# Varying a nanobody against a LAGLIDADG homing endonuclease

The target is a LAGLIDADG homing endonuclease from Coccomyxa viridis.

Target sequence: MGRYQHKMDSEDIVDKLRYVAGFFDIAGDARIEKGTRLLVSIDRPLASRPNLMRIKEMFGGLVLPSTRGWCVWKVYDDDAIRFVRFIKPHTRIKRRQLEAAEGFSMPASDIRLRRAA

Starting nanobody, numbered sequentially along the chain: QVQLVESGGGPVEAGGSLRLSCAASGRMILPYAMAWFRQAPGKEREFLSVLRWEDGSTSIADSVKGRFTMSRDPAKITVYLQMNGLKPEDTAVYYCAATYSVFVTDFSDPDEYDDWGQGTQVTVSS

Predicted complex (target, then binder):
């Protein structure tokens, strides 16, 4: 277990969000699958599976094995959007990716009203 | 399945204070927002306060502003309602609710909430 694991166990929710945002900045991805579904994922070596399980406990989704001794945490749609909203303020590297994901998923009705003016 | 559980209700004299708590009975993912409502006999369920989980910000209904304050536990998915200056018209069953939808446009609408508690009775005597 790394020091990140210990930190998550003992800290308040805002500190946990900051910690998860660090994982996302290093290894996260937010993309629109086939133009219709938001997918958020974090890929880590199998030794980091406990950290991904804690992310699943906070945000839902699935932790699955992947290729080459790795595992992935994945979340789709509304759960992915909620993840994006929660961690975006705490990201430093991938904030633009999260802003783009949020823009696709959230403000369709607001965009329509503004554009119609 | 998540069951929200309210506690801290009971009888109190007018002018008194109570602190209500709401926590999950089991494992719960982070909700988008949690709220307090109340329902007096023969009345519609009334919105009191909402806390947004992303930043901890709160909004409170005008009818209780200055008397009621909502807060959260820093480490657990638990919210509180501090009620001061209680009046007989505050007598009601108090409910906690949670929503997971980031598309909520009206936090005062009970239909926006996914999980509810069974409620805790507050009775304010003269």
């Amino acid at each position: 277990m790394g020091r990140y694991q210990h930190k998550m166990d003992s800290e308040d929710i805002v500190d946990k969000l900051r910690y998860v945002a660090g994982f996302f900045d290093i290894a996260g991805d937010a993309r629109i699958e086939k133009g219709t579904r938001l997918l958020v994922s974090i890929d880590r070596p199998l030794a980091s599976r406990p950290n991904l399980m804690r992310i699943k406990e906070m945000f839902g989704g699935l932790v699955l094995p992947s290729t080459r001794g790795w595992c992935v945490w994945k979340v789709y749609d509304d759960d992915a959007i909620r993840f994006v909203r929660f961690i975006k303020p705490h990201t430093r590297i991938k904030r633009r990716q999260l802003e783009a994901a949020e823009g696709f998923s959230m403000p369709a009705s607001d965009i329509r009203l503004r554009r119609a003016a | 399945q998540v069951q929200l559980v309210e506690s801290g209700g009971g009888p109190v004299e007018a002018g008194g204070s109570l602190r209500l708590s709401c926590a999950a009975s089991g494992r719960m993912i982070l909700p988008y927002a949690m709220a307090w409502f109340r329902q007096a006999p023969g009345k519609e369920r009334e919105f009191l306060s909402v806390l947004r989980w992303e930043d901890g910000s709160t909004s409170i209904a005008d009818s209780v502003k200055g008397r009621f304050t909502m807060s959260r536990d820093p480490a657990k998915i638990t919210v509180y309602l501090q009620m001061n200056g209680l009046k007989p018209e505050d007598t009601a069953v108090y409910y906690c609710a949670a929503t997971y939808s980031v598309f909520v446009t009206d936090f005062s609408d009970p239909d926006e909430y996914d999980d509810w508690g069974q409620g805790t009775q507050v009775t304010v005597s003269s």

Every structure and binding effect described here is computed, and none is measured.

## F107Y

The binder's F107, in CDR3, has no lasting contact with the target. If we make F107Y, do we lose predicted affinity?

No, we gain it, and this variant becomes the incumbent. The tyrosine makes no lasting contact either, and the binder's framework residue P74 stops resting against target D12. The contacts don't explain the gain.

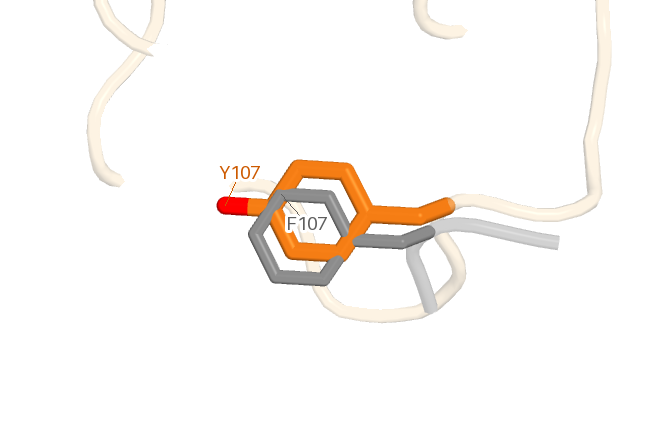
F107Y, with no target residue near enough to draw; close-ups show old side chains in gray, new ones in orange and target residues in blue. Throughout, dashed lines are the polar contacts of just the one model drawn; the text goes by what most predictions agree on, which may be fewer bonds.

## L30W, E54S and Y100F

Binder L30, in CDR1, nestles against target I13, M58 and F86, while its backbone hydrogen-bonds to M58 and R82. E54, in CDR2, grazes R85 and F86. Y100, in CDR3, lies against R82 and bonds to it through the backbone. L30W, E54S and Y100F: keep or toss?

Toss; predicted binding is far worse, with no reliable placement of the binder. Tryptophan may overfill the leucine's site, but the three mutations can't be separated.

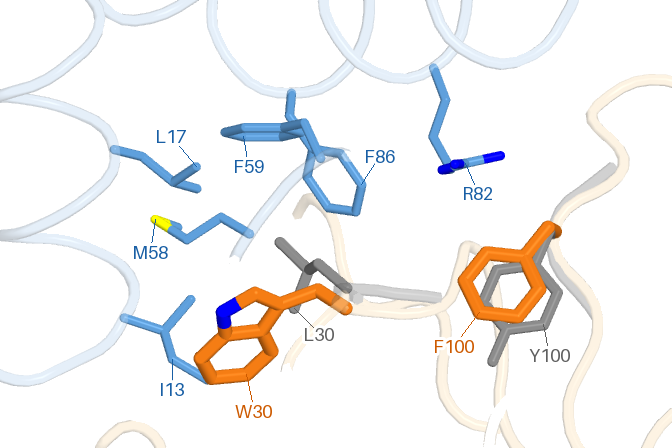
L30W and Y100F laid onto the incumbent's pose, near target I13, M58, R82 and F86.

## R27S, L30P and P31K

In the binder's CDR1, R27 forms a salt bridge with target E57, L30 holds its hydrophobic site, and P31 brushes R82 and F86. Are R27S, L30P and P31K tolerated together?

No, predicted affinity drops sharply, and the binding geometry becomes uncertain. Serine lacks the charge for a salt bridge, and proline lacks a backbone NH and restricts the loop's shape. Any of the three could contribute.

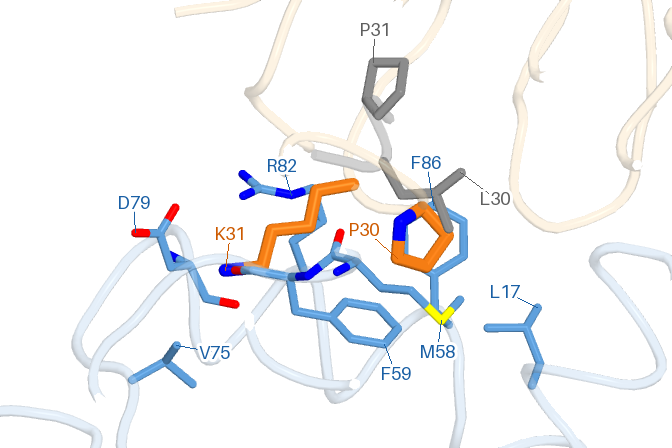
L30P and P31K laid onto the incumbent's pose, near target M58, F59, R82 and F86.

## R27S

This variant changes only binder R27, the partner of target E57. Is R27S a help, a hindrance or neither?

A hindrance to predicted binding. The short, neutral serine keeps no regular contact with the target, which suggests that the charge pair is worth having.

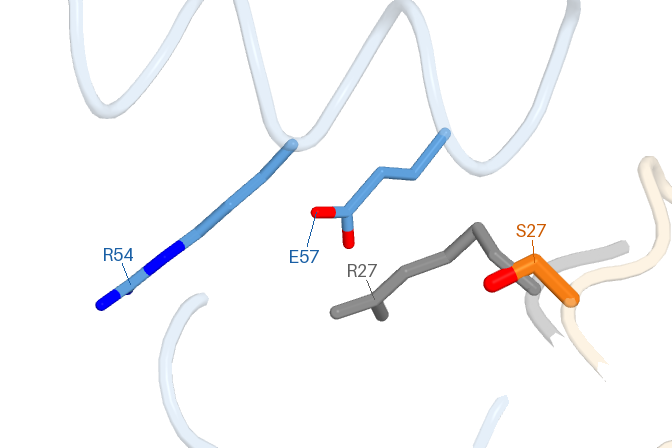
R27S beside target R54 and E57.

## R27S, Y32F and Y100F

Alongside R27S, two binder tyrosines lose their hydroxyls. Y32, in CDR1, leans on target R82 and hydrogen-bonds to R85, while Y100 meets R82. Is modelled binding worse or better with R27S, Y32F and Y100F?

Worse. F100 keeps the tyrosine's contacts. F32 lies against both arginines without the hydrogen bond, and the E57 salt bridge is gone. Since R27S is costly alone, the effect of the missing hydroxyls is unclear.

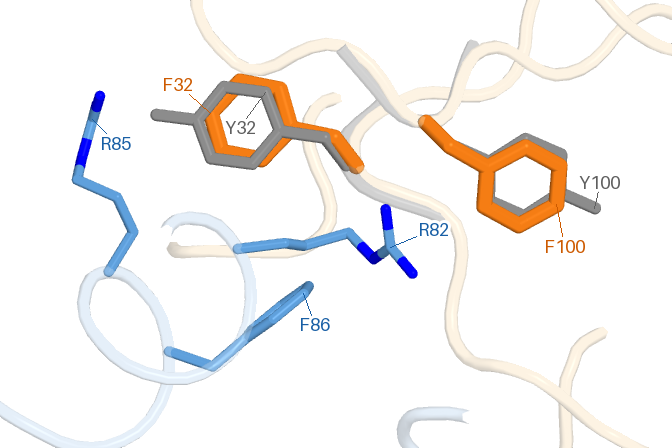
Y32F and Y100F with target R82, R85 and F86.

## F103Q

In the incumbent, the binder's CDR3 residue F103 rests against target R114. What is the expected affinity change for F103Q?

A decrease. Glutamine only skims D78 and M106. A flat ring probably covers this surface better than a flexible polar side chain can.

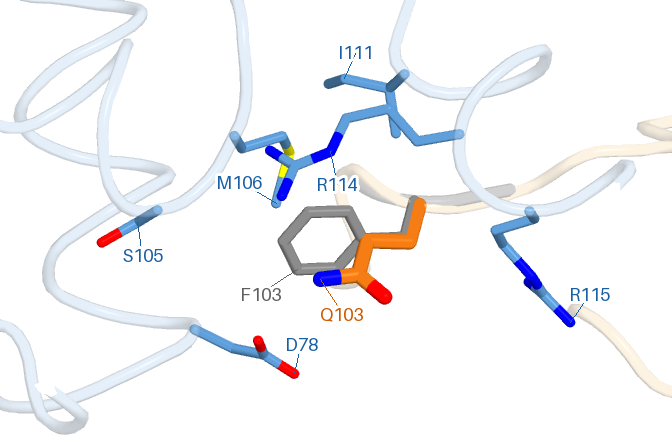
F103Q among target D78, S105, M106 and R114.

## W53L

Binder W53, in CDR2, touches the hydrophobic target residues I13 and F86. If we make W53L, does predicted affinity fall?

No, it rises, and W53L joins F107Y in the incumbent. Leucine keeps the F86 contact but gives up I13. The smaller side chain may settle more easily here, though the contacts alone don't account for the improvement.

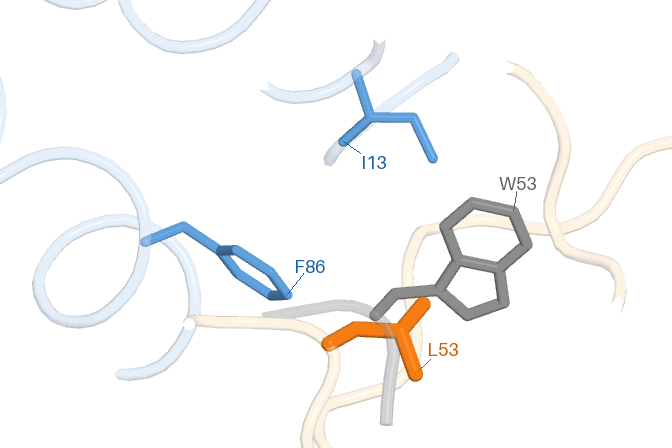
W53L next to target I13 and F86.

## D111E

The binder's D111, in CDR3, doesn't consistently touch the target. D111E: keep or toss, binding-wise?

Either; computed binding is about the same, so the incumbent stays. Glutamate retains the charge and also finds no partner on the target.

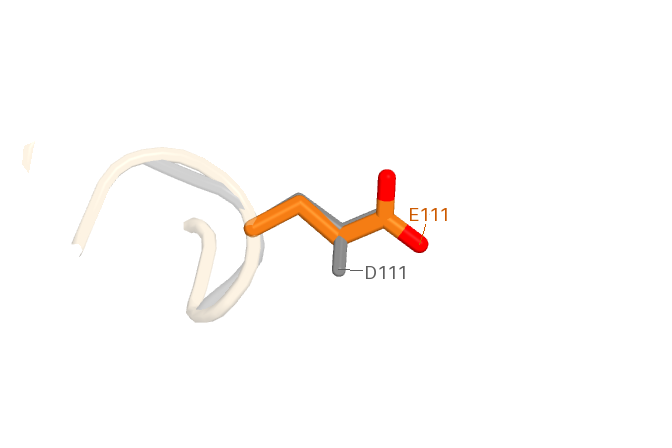
D111E, with the old binder laid onto the new pose and no target residue near enough to draw.

## Y113W

Binder Y113 is another CDR3 residue without a stable target contact. Is Y113W tolerated?

Yes, with predicted affinity essentially unchanged, and it isn't carried forward. The larger ring makes no stable contact either, so its extra surface seems to go unused.

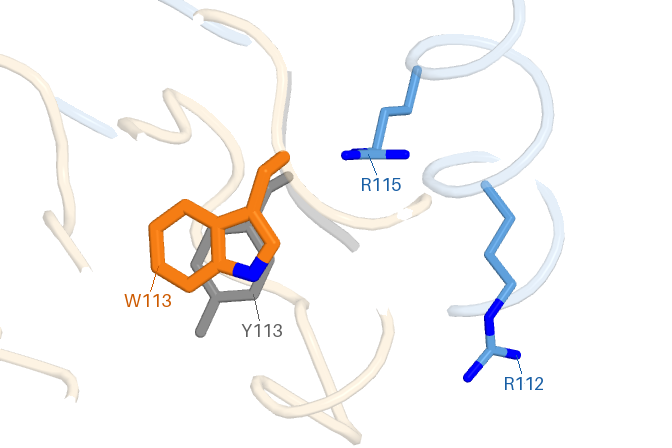
Y113W with target R112 and R115.

## I29V

Binder I29, in CDR1, sits against target M58 and F59 at the end of a helix. Does I29V help or hinder?

Neither, really, in the prediction, and isoleucine stays. Valine reaches the same residues, so the carbon it lacks appears dispensable.

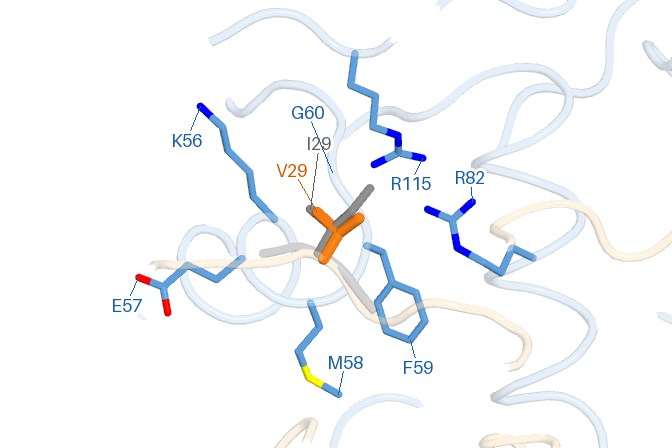
I29V near target E57, M58, F59 and G60.

## I29L, E54D and S101N

Binder I29 touches target M58 and F59, E54 now rests on F86, and S101, in CDR3, has no persistent contact. Is predicted binding worse or better with I29L, E54D and S101N?

Better, and all three enter the incumbent. L29 extends the contact to G60, D54 stays on F86, and N101 remains unengaged. Elsewhere, binder Y32 loses touch with target R82, and Y100 loses its backbone bond to that arginine. Leucine's different branching may suit the helix end, but no variant isolates its contribution.

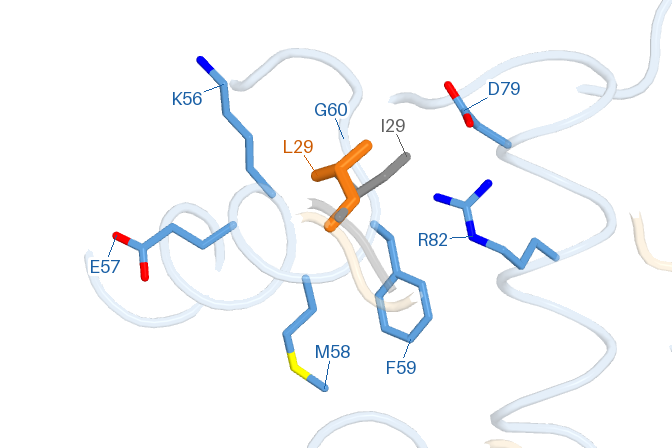
I29L near target M58, F59 and G60.

## M28Y, Y32R and D54Q

Binder M28, in CDR1, lightly touches target E57. Y32 lies along R85 and hydrogen-bonds to it, and D54 meets F86. What affinity change is expected from M28Y, Y32R and D54Q?

A large decrease, with no trustworthy model of the complex. Adding a positive charge and removing a negative one near target R82 and R85 could cause repulsion, although M28Y may matter too.

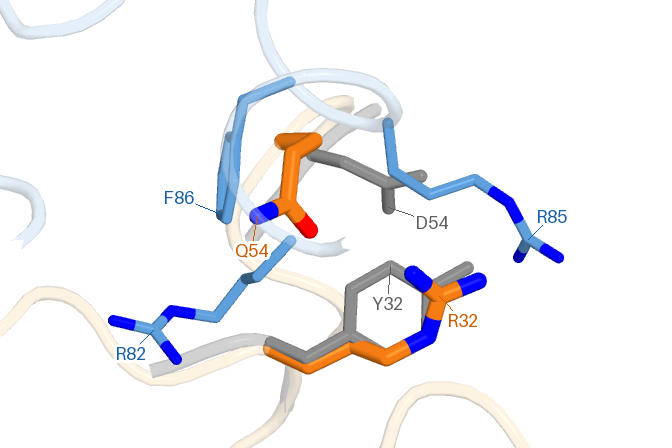
D54Q and Y32R laid onto the incumbent's pose, near target R82, R85 and F86.

## L30F

Binder L30 now sits among target I13, M58, F59 and F86, with its backbone bonded to M58 and R82. If we make L30F, do we lose affinity?

Yes, predicted affinity falls. Phenylalanine keeps all those contacts and even reaches L17, so lost contacts aren't the explanation. The rigid ring probably fits this hollow less comfortably than leucine does.

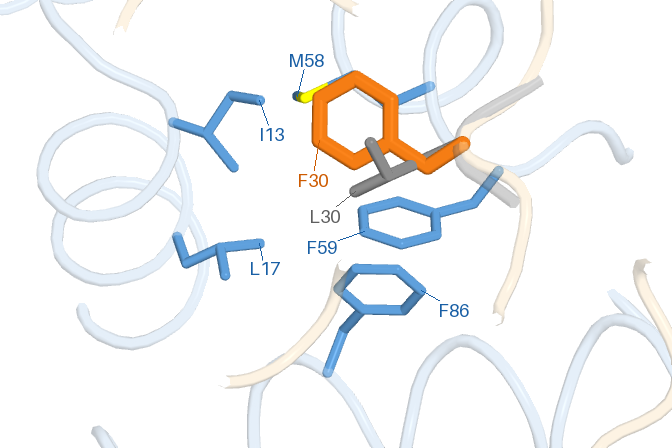
L30F among target I13, L17, M58, F59 and F86.

## L29S, L30F and Y32L

These mutations all fall in the binder's CDR1, where L29 covers target M58 through G60, L30 fills the hollow, and Y32 engages R85. L29S, L30F and Y32L: keep or toss?

Toss; modelled binding is much worse, and the binder shifts. S29 and L32 make only glancing contacts, and F30 lacks the backbone bond to M58. Binder M28 and D54 pick up contacts with G60 and R85, but V102 slips off R85 and F103 off S105. Binder R52 also comes close to the like-charged R85. The loss exceeds that of L30F alone, plausibly because the flanking residues no longer steady the loop.

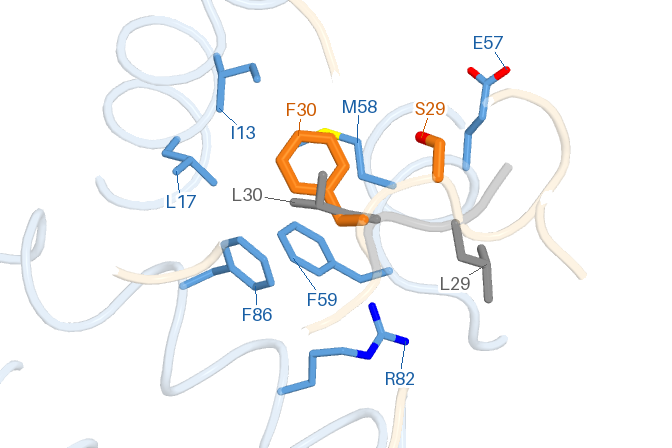
L30F and L29S near target I13, E57, M58, F59 and F86.

## V102A

Binder V102, in CDR3, tucks against I81, R82 and R85 on a target helix, and its backbone hydrogen-bonds to R85. Is V102A tolerated?

No, the predicted loss of affinity is large. Alanine preserves the R85 interactions but reaches neither I81 nor R82. Valine's methyl groups apparently provide a close fit that the hydrogen bond can't make up for.

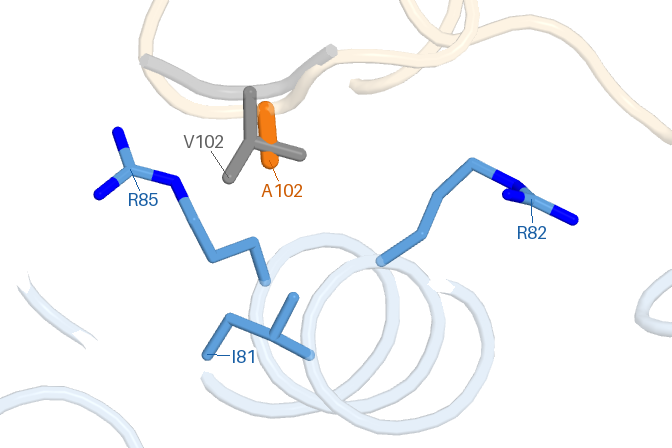
V102A against target I81, R82 and R85.

## L30Y, P31M and V102W

Binder L30 occupies the hydrophobic hollow, P31 grazes target F86, and V102 fits against I81, R82 and R85. What is the verdict on L30Y, P31M and V102W?

A major hindrance to predicted binding, leaving the binder's position unresolved. Large aromatics may crowd both close-fitting sites, and losing proline may loosen CDR1, but their shares are unknown.

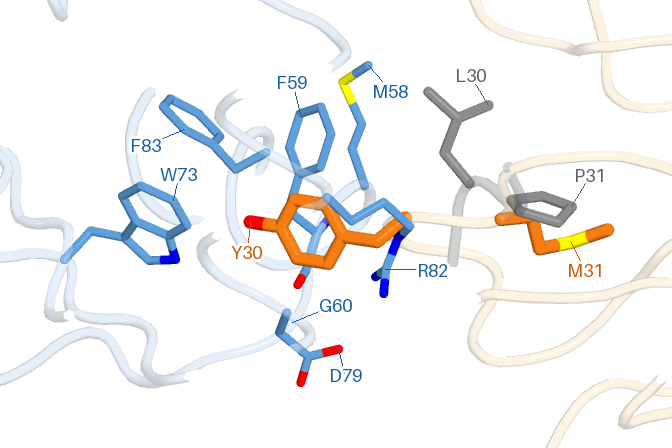
L30Y and P31M laid onto the incumbent's pose, near target M58, F59, R82 and F83.

## What this target wants from a binder

The best design carries I29L, W53L, E54D, S101N and F107Y. It is predicted to bind far better than the start, with a confidently modelled interface.

Its sequence: QVQLVESGGGPVEAGGSLRLSCAASGRMLLPYAMAWFRQAPGKEREFLSVLRLDDGSTSIADSVKGRFTMSRDPAKITVYLQMNGLKPEDTAVYYCAATYNVFVTDYSDPDEYDDWGQGTQVTVSS

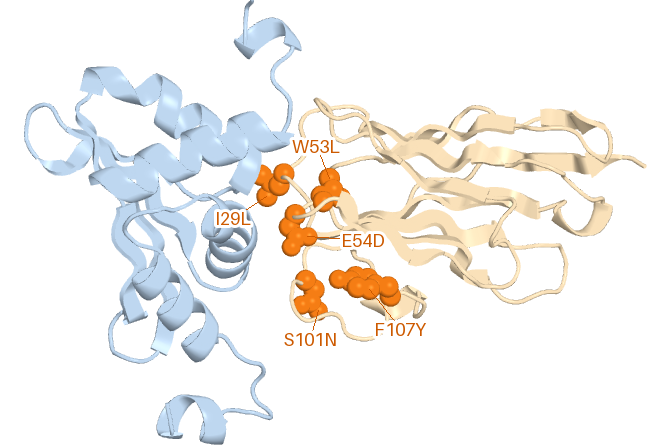
The final complex, with the target in pale blue, the binder in pale orange and side chains that differ from the start as orange spheres.

The predictions favor medium-sized aliphatic side chains at the heart of the interface. Binder L30 fills the hollow formed by target I13, M58, F59 and F86, and its backbone bonds to M58 and R82. V102 fits against I81, R82 and R85. Position 29 accepts leucine, isoleucine or valine beside M58 and F59, and leucine is preferred to tryptophan at 53, against F86.

Around that core, they favor arginine at binder position 27 to pair with target E57, and phenylalanine at 103, which in the final design lies against I81, S105 and M106. That design also keeps Y32 on R85, Y100 on R82, D54 on F86 and a backbone bond from P74 to I13, though none is tested alone. Tyrosine at 107 is favored for reasons the contacts don't reveal, while the conservative swaps at 111 and 113 matter little.

The predictions argue against an aromatic at binder position 30, shrinking V102, and trading R27 or F103 for a neutral polar residue. More tentatively, since the evidence comes from combined mutations, they discourage proline at 30, a bulky residue at 102 and added positive charge facing target R82 and R85.